# Reading the interface between a minibinder and a RES domain protein

Our target is a bacterial RES domain-containing protein: MIAFRHNDSRFPFLWEDSTQPPARWHRDGDGPVQYVSDTPSGAWAEFLRHEEIIEEIDLEGVRRAIWAIKVDDTNFASPDLPEQDLLGGSDTYSVCQDEAVRLRTAGAEALRVRSAALLRGAARGWRVDHGLQRGTDADGEVFVLFGPRPHAIGWQVVDGGCPPSGMLALVRPLRAP

We start from this 63-residue minibinder: EKIVLKAEFKPDVSKEDKEEAEEATEELREILEKNEGELTPEQALILIEIILKRFKAIEKANR

This is the structural model for those sequences.
């Protein structure tokens, strides 16, 4: 599959070991765990939400890479959690991390989840028809890949980039204002 | 900020898969150069998404 990830270009395009900081679906020491989005917009939204960038002025000096990543086909598990936990702020991380442990213990190699970062319908697709045209509205997806991916191929497609300011209105806040 | 096309490989990527990825990279570069100045950075990134997802489908059909 092809998916998208933001990072600091000084580092490898995937997390390589267990020193990775915790996030929604993993705790300290659980790494490597990859969080990749189905669209580039989804990757930008993940960055904006995690860094809590809400105002255009806070985009000044942002320099991130975007990677397109090819990974082998994976069987995805789906978390058995209510939408409010799947899409919630940082206060929902503990219940998500517990569910990820349960699924990994049961043998799950990856999760397929809705993007917690993108608002409903904000992962609008594109099509080619006399140039690039906007597609239909869609919810974004995130793929959570447990463990190392030694066959992965990465294309660095953006170097020193910044999310478009129009993305700011499309992101769920990590915390209430 | 700039659009780049630089492929990197994890250790277990086969020589054949590296060659296929380099071919895809070159095709993307040619398409982006042909449209240089006509695309915003956002539009170029979306075009890369479409082409890479299409190339993967063709690659699977040839295996």
């Amino acid at each position: 599959m092809i998916a998208f990830r933001h990072n600091d270009s000084r580092f490898p395009f995937l997390w390589e070991d267990s020193t990775q900081p915790p996030a929604r679906w993993h705790r300290d020491g659980d790494g490597p765990v990859q969080y990749v989005s189905d669209t580039p917009s989804g990757a930008w939204a993940e960055f904006l939400r995690h860094e809590e960038i809400i105002e255009e002025i806070d985009l000044e000096g942002v320099r991130r890479a975007i990677w397109a990543i090819k990974v082998d086909d994976t069987n995805f598990a789906s978390p058995d959690l209510p939408e409010q936990d799947l899409l919630g702020g940082s206060d929902t991380y503990s219940v998500c991390q517990d569910e990820a442990v349960r699924l990994r213990t049961a043998g799950a190699e990856a999760l397929r989840v809705r993007s917690a970062a993108l608002l409903r319908g904000a992962a609008r697709g594109w099509r080619v028809d006399h140039g690039l045209q906007r597609g239909t509205d869609a919810d974004g997806e995130v793929f959570v890949l447990f463990g190392p991916r030694p066959h992965a191929i990465g294309w660095q497609v953006v170097d020193g980039g910044c999310p478009p300011s129009g993305m700011l209105a499309l992101v769920r806040p990590l915390r209430a204002p | 900020e700039k659009i780049v096309l630089k492929a990197e490989f994890k250790p277990d990527v086969s020589k054949e898969d590296k060659e296929e990825a380099e071919e895809a990279t070159e095709e993307l570069r040619e398409i982006l150069e042909k449209n240089e100045g006509e695309l915003t950075p956002e539009q170029a990134l979306i075009l890369i998404e479409i082409i890479l997802k299409r190339f993967k489908a063709i690659e699977k059909a040839n295996r």

Let's look at the site. The binder's N-terminal stretch runs along target residues P150 to C162, pairing backbone to backbone. Its helix 1 rests against the target's I153 and W155, and its helix 2 covers a largely hydrophobic surface including the target's F4, P40, W126 and V157. Every structure and outcome we discuss is computed rather than measured, so real binding may differ.

## The helices and the N-terminal stretch

In round 1, with Q43N+E49R, the predicted affinity declines. In helix 2, the shorter N43 loses the target's L132, while R49 leaves the target's F4, T39 and P40 and lands on L132 instead. The whole binder shifts, breaking the backbone pairing between its V4 and the target's V157. We can't separate the two mutations, and we keep neither.

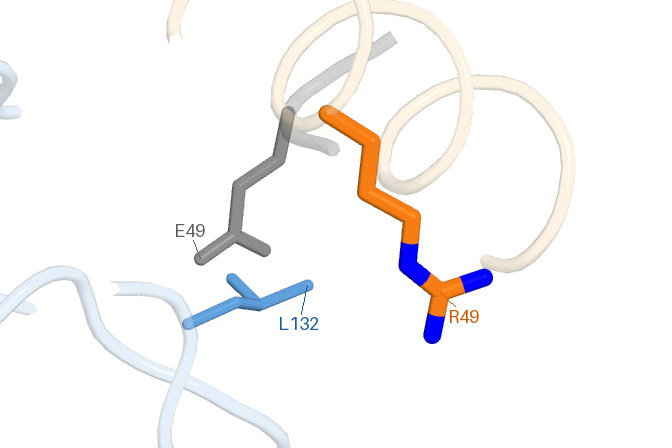
E49R near target L132, with the old binder laid onto the new pose; in the close-ups, old side chains are gray, new ones orange and target residues blue. Only one of the repeated predictions is pictured each time, with dashes for its possible hydrogen bonds; some don't hold up in repeat predictions, and the text doesn't count them.

In round 2, with P11F+A21Y, binding probably deteriorates sharply, and the model cannot place the binder reliably. Its loop residue P11 only grazes the target's P150, but A21, in helix 1, sits against the target's I153 and W155. A tyrosine may not fit there, though losing the proline could also matter.

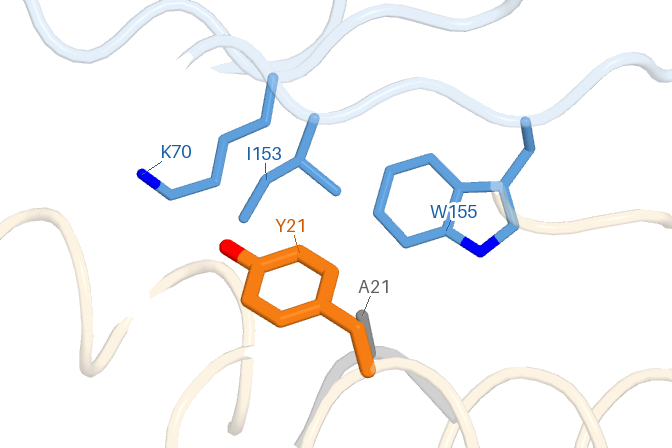
A21Y with target K70, I153 and W155.

Round 3 brings E1L+F9L, and the predicted consequence is weakened binding. The binder's first residue trades contact with the target's G161 and a hydrogen bond to the C162 backbone for contact with V158. On the binder's strand, L9 still meets the target's I153. Either the lost bond or the smaller side chain at 9 could be responsible.

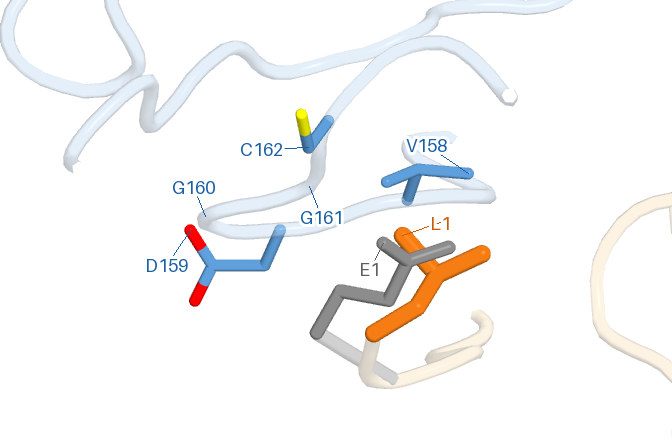
E1L with target residues V158 to C162.

We try K10V in round 4, and modelled binding drops steeply, with no dependable placement left. The binder's K10 lies along the target's F13, L14, P150 and A152, pairs with the A152 backbone and forms a salt bridge with E16. Valine has neither the reach nor the charge, which plausibly explains the loss.

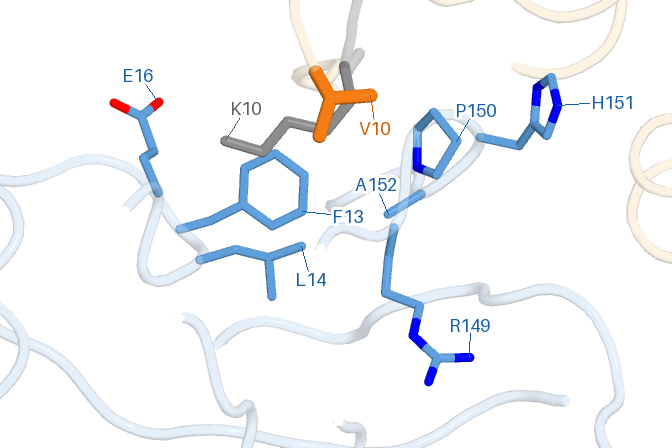
K10V with target F13, L14, E16, P150 and A152.

In round 5, D17S+E42L yields a binder predicted to match the running best. Position 17, in helix 1, only brushes the target's I153 either way. In helix 2, L42 makes fuller contact with the target's P164, but the binder's E59 loses its salt bridge to the target's K70. Gains and losses may cancel, and the starting design remains our running best.

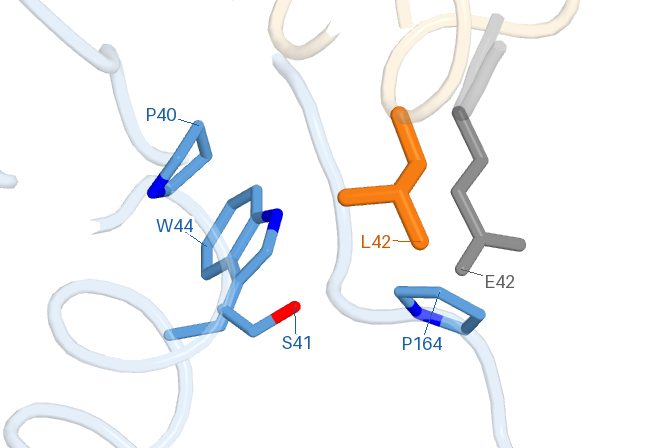
E42L with target P40, S41, W44 and P164.

## Along helix 2

In round 6, with P41Q, the predicted affinity improves. The binder's proline has no lasting contact with the target. Glutamine reaches the target's W44 and V158, and hydrogen bonds to W44 and the C162 backbone. Its long, amide-tipped side chain seems to find polar partners that proline cannot use. We carry P41Q forward.

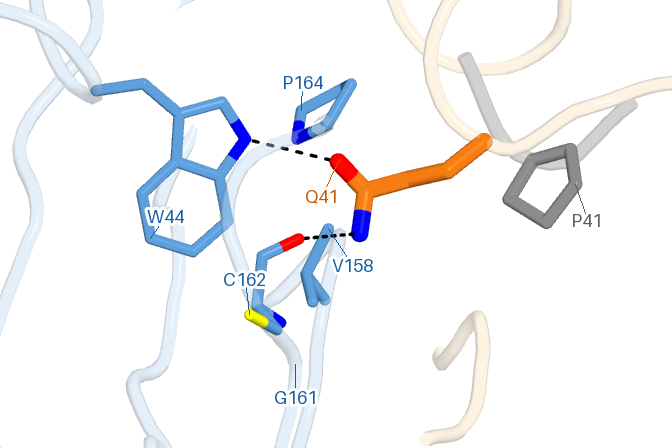
P41Q with target W44, V158 and C162.

In round 7, with N35F+E49K, binding probably improves again. Position 35, in helix 1, stays clear of the target before and after. At 49, glutamate by now touches only the target's F4, whereas lysine lies against I2 and F4 and hydrogen bonds to the backbones of I2 and D38.

Backbone carbonyls welcome an ammonium group, so K49 is the likelier contributor, although it isn't tested alone. Remember the arginine in round 1: positive charge by itself may not be enough. Both mutations join the running best.

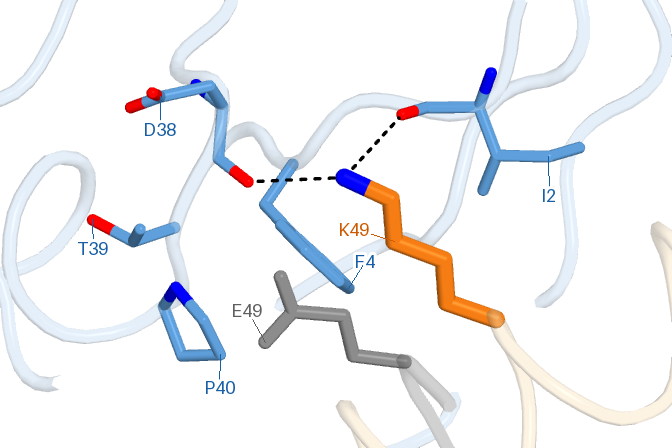
E49K with target I2, F4 and D38.

Round 8 is P11L+K49N, and the predicted consequence is greatly weakened binding. The binder's L11 skims the target's P150, as proline does. N49 touches the target's F4 and P40 but lacks the bonds to the I2 and D38 backbones, and the binder's E42 loses its hold on the target's W126. Asparagine looks too short, though P11L may share the responsibility.

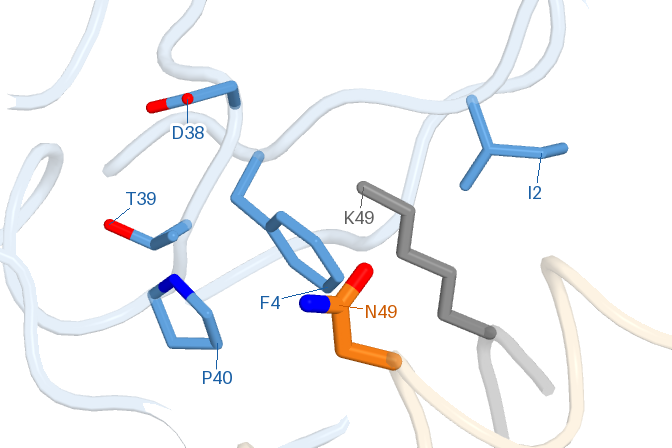
K49N with target I2, F4, D38 and P40.

We try L45F in round 9, and binding drops, according to the model. Both side chains occupy the pocket formed by the target's F4, P40, I66, V157 and V158. But notice that the binder's V4 loses its close fit against the target's Q156, V157 and D159. The bulkier ring may be nudging that neighbouring stretch out of place.

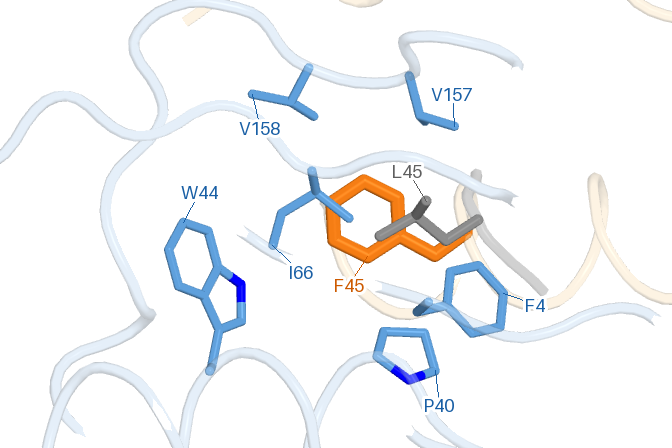
L45F with target F4, P40, I66, V157 and V158.

## Around the target's W126 and W155

In round 10, L5R+E42Q yields a binder predicted to be much looser, and its position on the target becomes uncertain. The binder's L5 rests on the target's W155. Its E42, in the running best, touches the target's P40, forms a salt bridge with R124 and hydrogen bonds to W126. So we add a charge at a hydrophobic contact and remove one from an ion pair, and either could hurt.

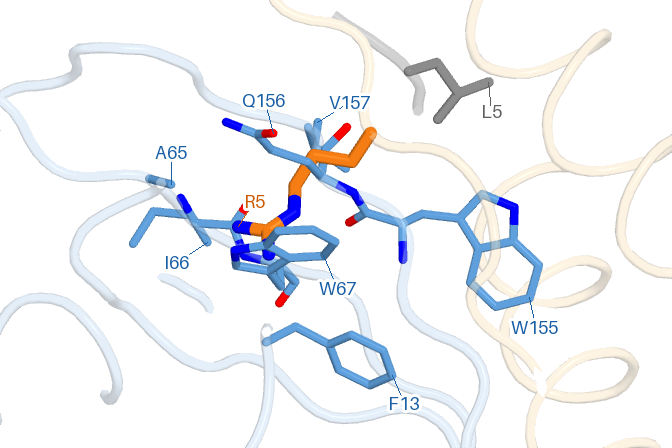
L5R with target W67, W155 and Q156, the variant laid onto the earlier design's pose.

In round 11, with Q43E, the predicted affinity holds steady. Glutamate lies against the target's W126 and L132 just as glutamine does, suggesting that length matters more here than charge. The binder's E1 also lets go of the target's G161 and C162 at no evident cost. We keep Q43.

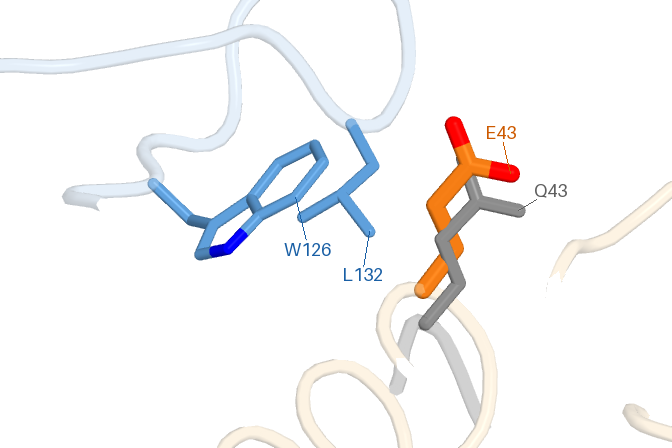
Q43E with target W126 and L132.

In round 12, with T25V, binding probably persists unchanged. The binder's threonine, in helix 1, hydrogen bonds to the target's W155, while valine has no hydroxyl and makes only glancing contact. The backbone of the binder's A21 picks up a bond to W155, which may compensate. T25 stays.

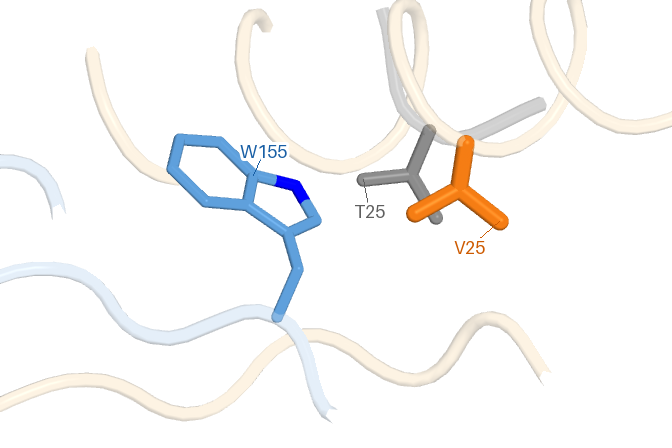
T25V with target W155.

## The binder's strand and the loop after it

Round 13 is D12E+D17I, and the predicted consequence is preserved binding. Like aspartate, the binder's E12 pairs with the target's P150 backbone and leans on P150 and H151. Its I17 stays at the fringe of the target's I153. Little changes at either position, and we keep neither mutation.

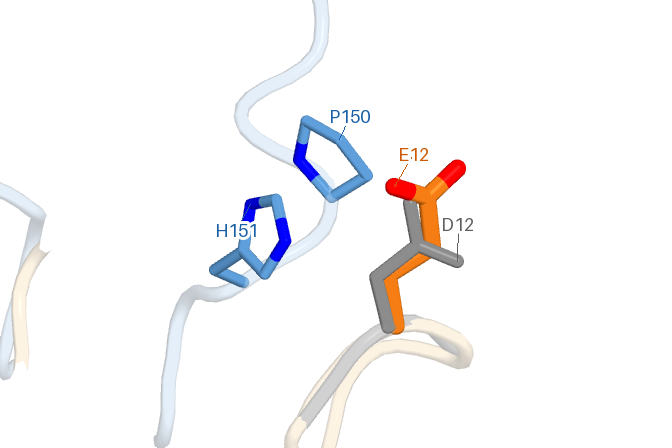
D12E with target P150 and H151.

We try K6N+D12T in round 14, and modelled binding drops. The binder's N6 keeps its backbone pairing with the target's Q156. T12 hydrogen bonds to the target's H151 and the P150 backbone, but gives up the backbone-to-backbone bond and the snug fit. That may be the cost, though neither mutation is isolated.

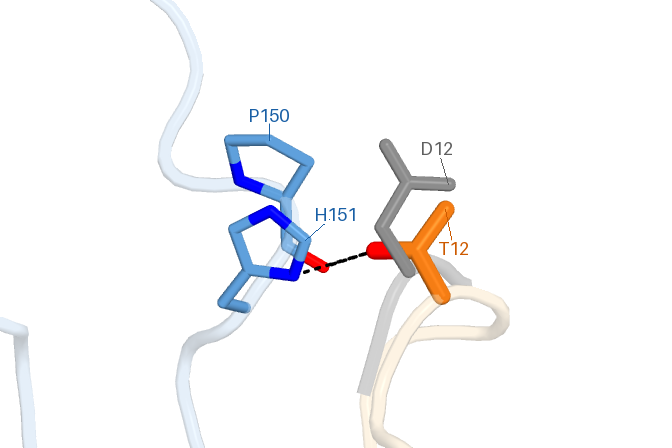
D12T with target P150 and H151.

In round 15, K6Y yields a binder expected to equal the running best. Binder position 6 meets the target's Q156 through its backbone, and tyrosine retains that bond without adding a contact. The side chain seems to matter little, and K6 stays.

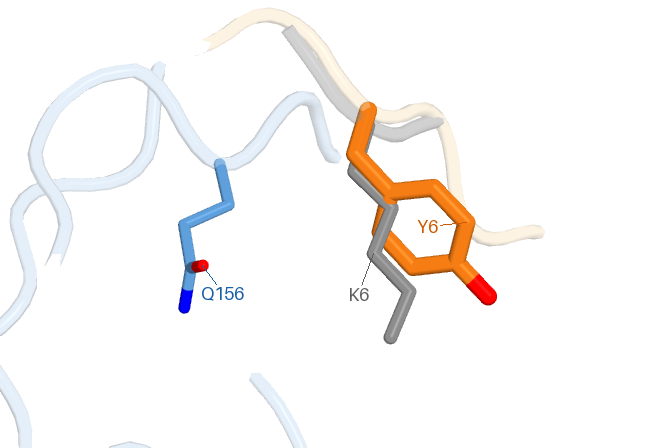
K6Y with target Q156.

## The loop together with helix 2

In round 16, with D12H+E42Q, the predicted affinity declines. The binder's H12 preserves the contacts with the target's P150 and H151. Q42, however, leaves the target's R124 and W126 for a hydrogen bond to S41 and contact with P164. The lost salt bridge is the likelier cause, though not an isolated one. Leucine is tolerated here in round 5, but in a design where E42 has no such bridge.

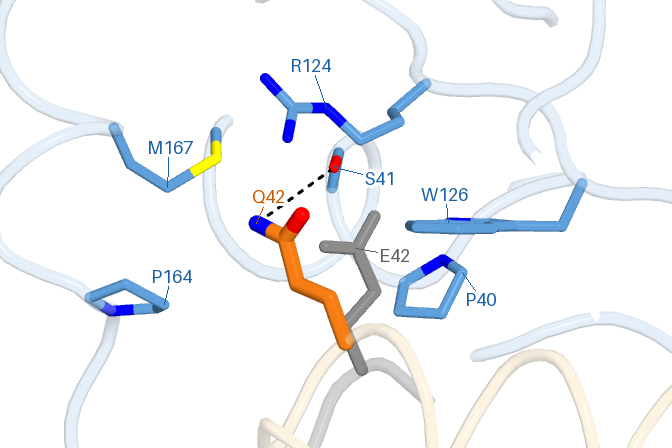
E42Q with target S41, R124, W126 and P164.

## What this target wants

Our overall best comes from round 7 and carries N35F+P41Q+E49K. It is predicted to bind far better than the start, with a confidently modelled interface.

Here is its sequence: EKIVLKAEFKPDVSKEDKEEAEEATEELREILEKFEGELTQEQALILIKIILKRFKAIEKANR

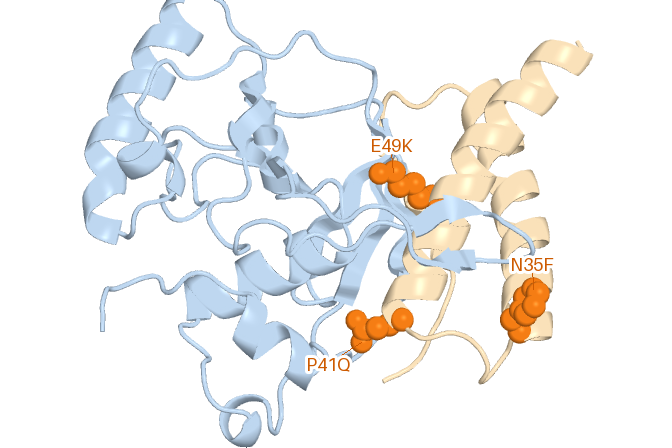
The final complex, with the target in pale blue, the binder in pale orange and side chains that differ from the start as orange spheres.

The predictions favor a binder that keeps its backbone paired along the target's P150 to D159, with a long, positive lysine at binder position 10 reaching the target's E16. On helix 2, they favor glutamine at 41 for the target's W44 and C162, and leucine at 45 for the hydrophobic pocket. With less certainty, since these come from paired mutations, they favor glutamate at 42 for the target's R124, lysine at 49 for its I2 and D38 backbones, and a hydrophobic L5 and small A21 beside its W155.

Binder positions 6, 17, 25 and 43 accept some variation, as does 12 when its backbone pairing and close fit survive. The predictions argue against shortening K10 or enlarging L45 and, more tentatively, against bulk at 21, arginine at 5, neutralizing E42, or arginine or asparagine at 49.